# Nanobody substitutions against bacterial ribosomal protein bS6

Target, small ribosomal subunit protein bS6: MRKYELMLILNPELGDAGAATLLAEVKTELEAVGTKIDKEDIWGVKDLAYKINNSKTGYYVLFNLSLEKGDFFAVTNHFNLKKDIWRNMFVRLED

Starting nanobody, numbered sequentially along the chain: DVQLQASGGGSVQAGGSLRLSCVASQNISRFDLMGWYRQVPGSQRERVALILVTDARYAGSVEGRFTISRDNAKNSIYLQMNNLKPEDSAVYYCRALGDGAYWGQGTQVTVSS

Every structure and binding outcome here is computed rather than measured.

## R57K/R95N

With R57K/R95N in place, the binder is predicted to bind about as well as the starting design. In CDR2, Lys57 stays against target Trp43 but loses arginine's salt bridge to Asp41. In CDR3, Asn95 gives up target Glu5 and Val91. Binder Leu97 and Trp103 now meet Val91, perhaps compensating. Neither substitution is kept.

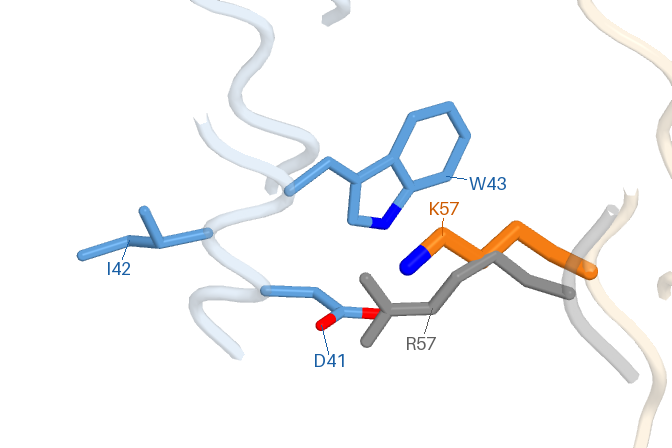
R57K near target Asp41 and Trp43, with the old side chain gray, the new one orange and target residues blue. Throughout, dashed lines are the polar contacts of just the one model drawn; only those that persist from model to model count as bonds in the text.

## R57K

For R57K alone, the predicted effect is neutral. Here lysine preserves both the salt bridge to target Asp41 and the contact with Trp43, so either positive side chain seems to serve. The starting sequence remains the working design.

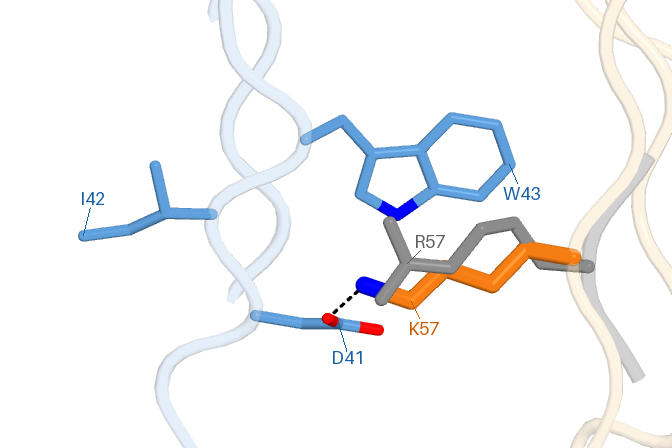
R57K beside target Asp41, Ile42 and Trp43.

## D32H

After D32H, predicted affinity is higher. In CDR1, Asp32 touched target Tyr60 and formed a salt bridge with Arg87. Histidine trades that bridge for contacts with target Ile9, Leu48, Ala49 and Tyr50, and hydrogen bonds to Tyr50 and the Ala49 backbone. A ring that can also hydrogen bond seems to suit this largely nonpolar patch. The mutant becomes the working design.

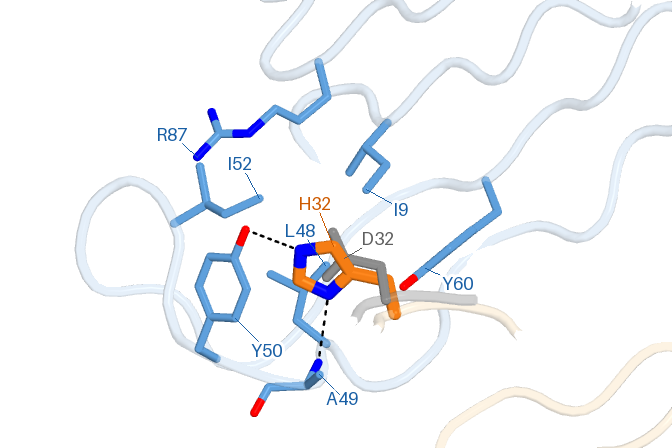
D32H among target Ile9, Leu48, Ala49, Tyr50, Tyr60 and Arg87.

## L33Y/G98Y

Carrying L33Y/G98Y, the binder is expected to bind better. CDR1 position 33 shifts from target Trp43 to Met7, while Tyr98 in CDR3 only grazes target Met89, much as glycine did. Binder Arg57 regains a bridge to target Asp41, and binder Arg95 loses its bridge to Glu5. These contacts do not clearly explain the gain or apportion credit. Both tyrosines are kept.

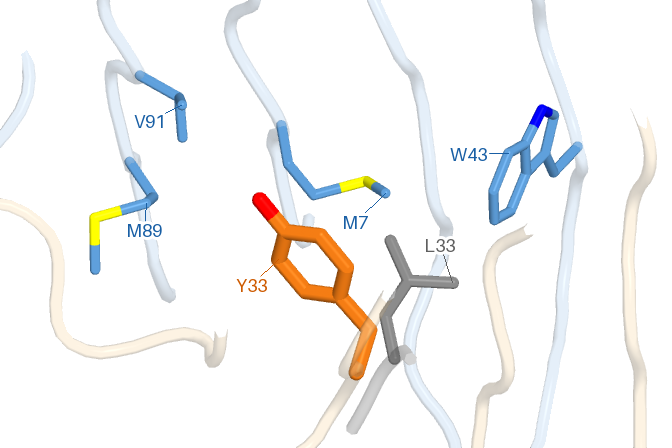
L33Y with target Met7, Trp43, Met89 and Val91.

## S29R/R30K

The computed verdict on S29R/R30K is neutral. Old and new side chains at these CDR1 positions merely brush the target around Ala49 and Tyr50, so the added charge apparently finds no partner. The working design is unchanged.

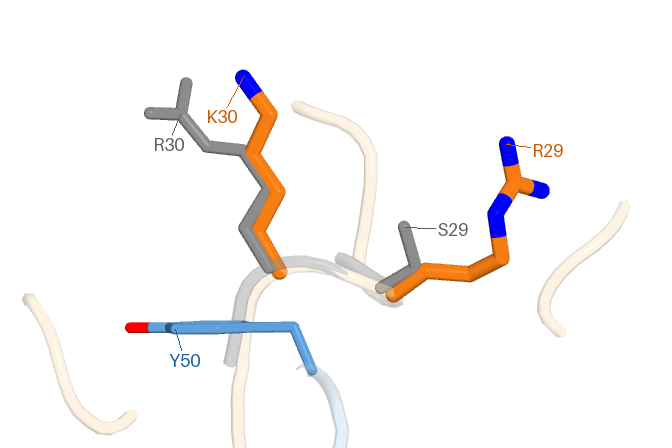
S29R/R30K near target Tyr50.

## R57K with His32, Tyr33 and Tyr98

After R57K in this background, predicted affinity is about the same. Lysine holds on to target Trp43 and loses the Asp41 bridge, but also escapes the like charge of target Lys46, possibly an even trade. Arg57 stays.

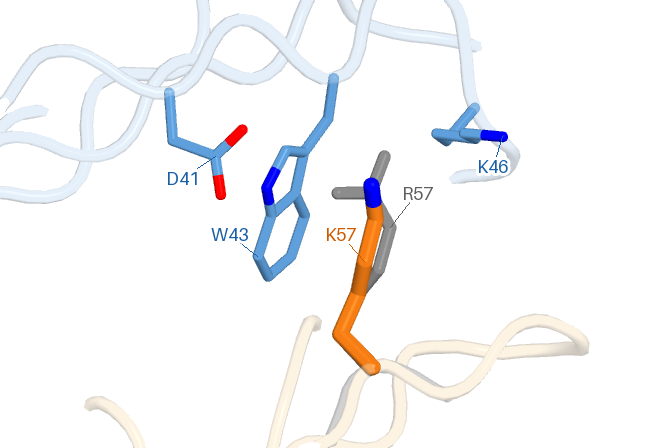
R57K with target Asp41, Trp43 and Lys46.

## H32W/L50W

With H32W/L50W, the binder is predicted to bind far worse. His32 had hydrogen bonded to the target's Ala49 backbone, and Leu50 in CDR2 had rested against target Trp43. The mutant cannot be placed reliably, so its contacts are unknown. Crowding is plausible, but neither tryptophan can be singled out, and both are discarded.

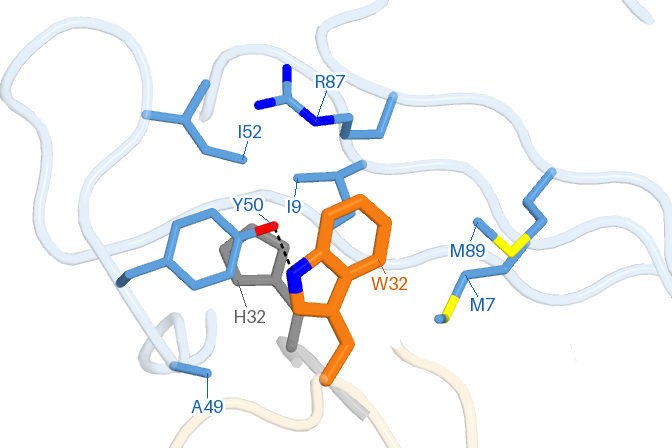
H32W with target Ile9, Ala49, Tyr50 and Ile52.

## G100Q

G100Q is predicted to be unfavorable and is dropped. Neither residue at this CDR3 position makes lasting contact with the target, so contacts do not explain the loss.

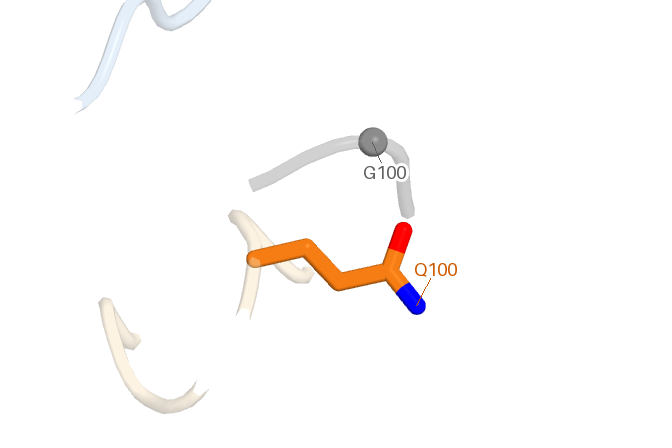
G100Q with the old binder laid onto the new pose and no target residue close enough to draw.

## L50F/D55Y

After L50F/D55Y, modelled affinity is much lower. Phe50 meets target Trp43 as leucine did. In CDR2, Tyr55 still touches target Lys46 but cannot form aspartate's salt bridge, and binder Arg57 leaves Trp43. The missing charge pair is a likely contributor, though this mutant cannot separate the substitutions. Neither is retained.

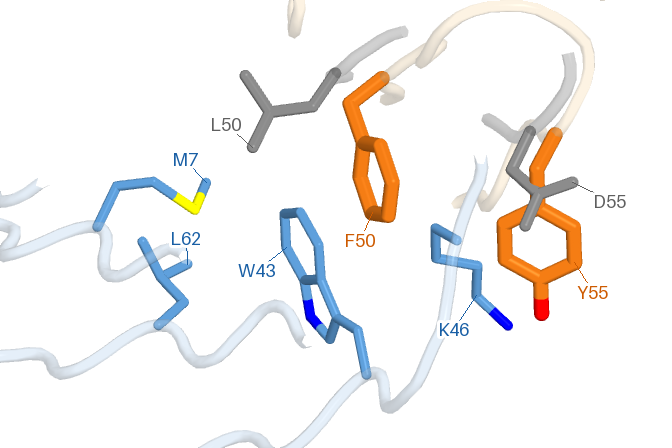
L50F/D55Y with target Met7, Trp43, Lys46 and Leu62.

## L52G

With L52G in place, the binder is predicted to bind far better. Leu52 in CDR2 lay against target Trp43, Lys46 and Tyr60, whereas glycine makes no lasting contact. Binder Tyr33, however, leaves target Met7 and reaches Lys46 and Tyr60. Removing the leucine probably frees room for that ring to settle. This mutant becomes the working design.

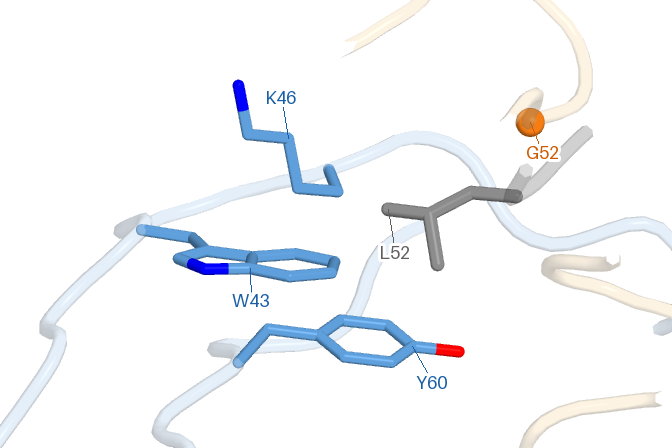
L52G beside target Trp43, Lys46 and Tyr60.

## A101V

The computed effect of A101V is unfavorable. Valine at this CDR3 position makes fuller contact with target Val91, but binder Tyr33 loses target Lys46, and binder Arg47 loses a salt bridge to Asp41. The extra bulk may nudge the binder out of position. Ala101 stays.

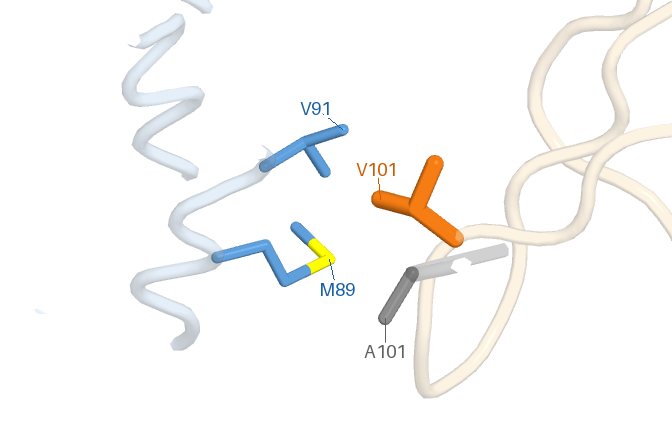
A101V near target Met89 and Val91.

## H32F/L50S

After H32F/L50S, predicted affinity is far lower, and the modelled complex is too uncertain to interpret. Phenylalanine cannot supply histidine's side-chain hydrogen bonding, and serine offers target Trp43 little nonpolar surface. Either could be responsible, and neither is adopted.

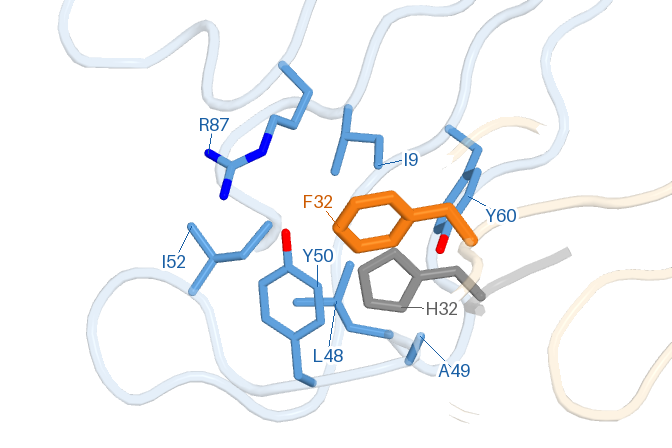
H32F among target Leu48, Ala49, Tyr50 and Tyr60.

## Y98G

With Y98G, the binder is expected to bind far worse. In the current working design, Tyr98 lies against target Met7, Arg87 and Met89 and hydrogen bonds to Arg87. Glycine only skims target Tyr50 and Met89, suggesting that the tyrosine has become an anchor. Tyr98 stays.

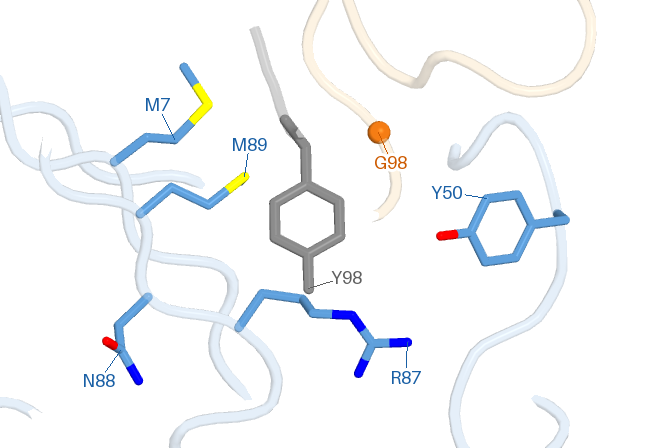
Y98G with target Met7, Tyr50, Arg87 and Met89.

## Y33F/Y98G

Y33F/Y98G is predicted to be strongly unfavorable and is set aside. Phe33 keeps target Trp43 and Tyr60 but loses Lys46, while Gly98 again forfeits Met7 and Arg87. The binder's framework also loses contacts with target Leu93. Y98G alone already causes a large drop, so the value of Tyr33's hydroxyl remains unclear.

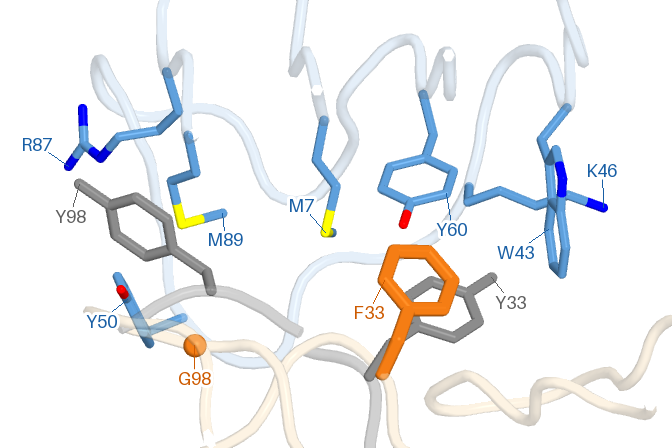
Y33F/Y98G with target Met7, Trp43, Lys46, Tyr60, Arg87 and Met89.

## V53L/G100Y

After V53L/G100Y, computed affinity is about the same. In CDR2, Leu53 retains target Asp47 but loses valine's contacts with Leu48 and Ala49. Tyr100 finds no lasting partner, yet its tolerance suggests that glycine is not essential there. The working design stands.

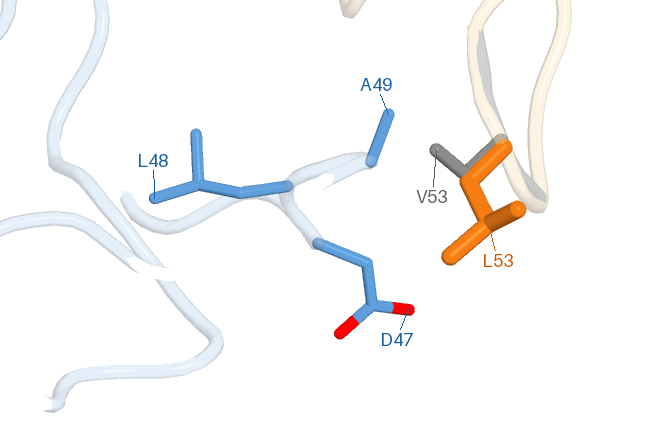
V53L beside target Asp47, Leu48 and Ala49.

## R57K/Y98G

Carrying R57K/Y98G, the binder is predicted to bind much more weakly. Lys57 keeps target Trp43 without the Asp41 bridge, and Gly98 retains only a glancing contact with target Met89. Since R57K was neutral earlier, losing the tyrosine is the likely cause. The mutant is discarded.

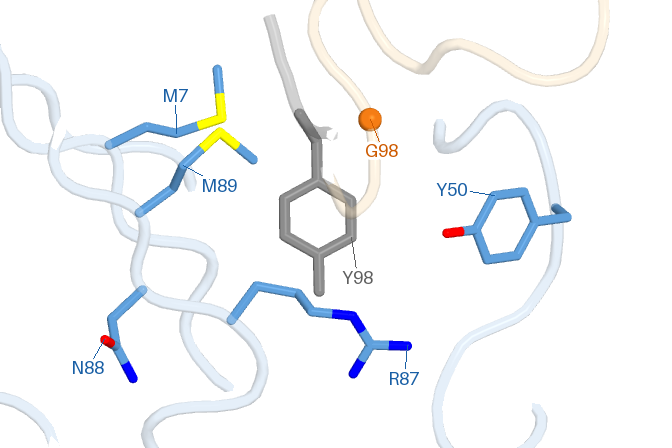
Y98G near target Met7, Arg87 and Met89.

## D55Y

For D55Y alone, the predicted effect is strongly unfavorable. Tyrosine touches target Lys46 but removes the salt bridge, and binder Tyr33 loses Lys46 too. New nonpolar contacts by binder His32 and Tyr37 do not make up for this, supporting a need for negative charge here. Asp55 stays.

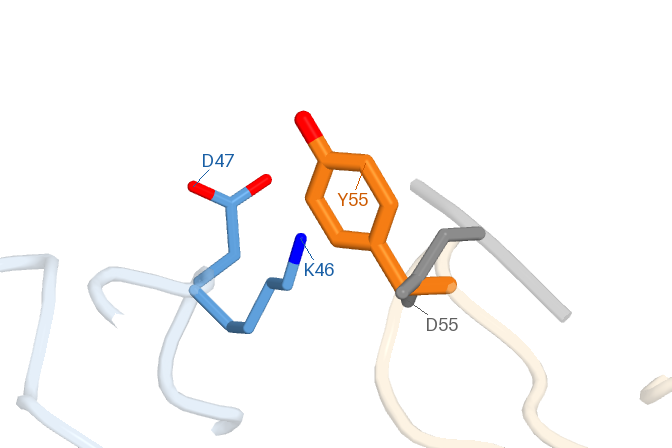
D55Y beside target Lys46 and Asp47.

## Y98R/D99Y

After Y98R/D99Y, predicted affinity is about the same. Arg98 loses tyrosine's contacts with target Met7 and Arg87. Both it and Tyr99, which replaces an unengaged CDR3 aspartate, only graze target Met89. The contacts do not explain why this is tolerated when Y98G is not; a side chain at 98 may support the loop's shape, or Tyr99 may compensate. Neither substitution is kept.

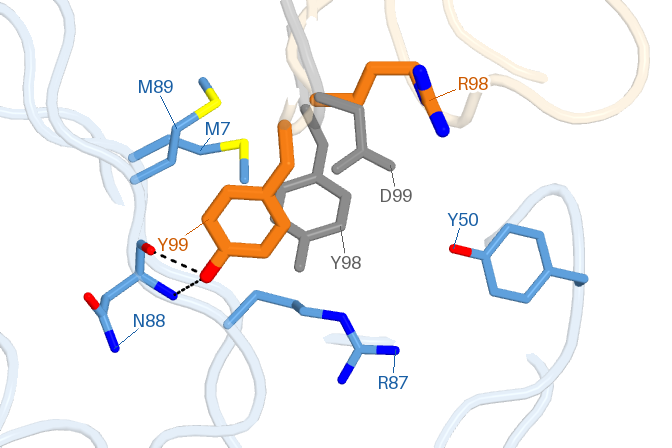
Y98R/D99Y with target Met7, Tyr50, Arg87 and Met89.

## What the predictions favor

The best design carries D32H/L33Y/L52G/G98Y and is predicted to bind far better than the start, with a confidently modelled interface.

Final sequence: DVQLQASGGGSVQAGGSLRLSCVASQNISRFHYMGWYRQVPGSQRERVALIGVTDARYAGSVEGRFTISRDNAKNSIYLQMNNLKPEDSAVYYCRALYDGAYWGQGTQVTVSS

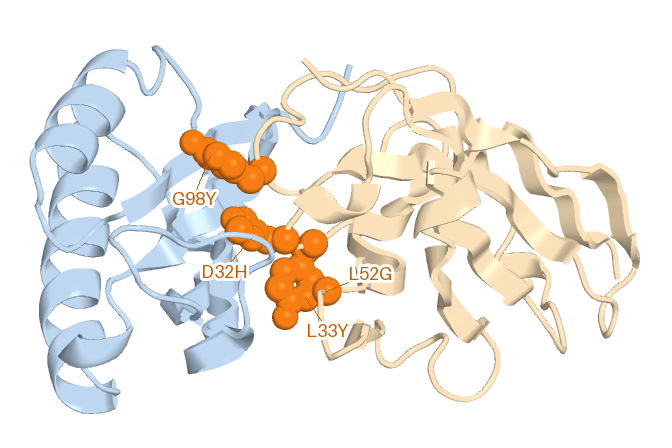
The final complex, with the target pale blue, the binder pale orange and side chains that differ from the start as orange spheres.

The predictions favor rings against the target's nonpolar surfaces. Binder His32 fits the target loop from Leu48 to Tyr50 and hydrogen bonds to its backbone. Binder Tyr33 covers target Trp43, Lys46 and Tyr60, apparently given room by Gly52. Binder Tyr98 engages target Met7, Arg87 and Met89, although arginine is tolerated there alongside Tyr99.

Among charged positions, the clearest preference is for binder Asp55 opposite target Lys46, while position 57 accepts arginine or lysine. The framework contributes too, though it was never varied: binder Arg47 pairs with target Glu5 and Asp41, and binder Gln44, Arg45 and Trp103 gather around target Leu93.

The predictions argue against leucine at 52, tyrosine at 55, glycine at 98, glutamine at 100 and valine at 101. They also favor keeping His32 and Leu50, since both mutants that replaced them together fared far worse.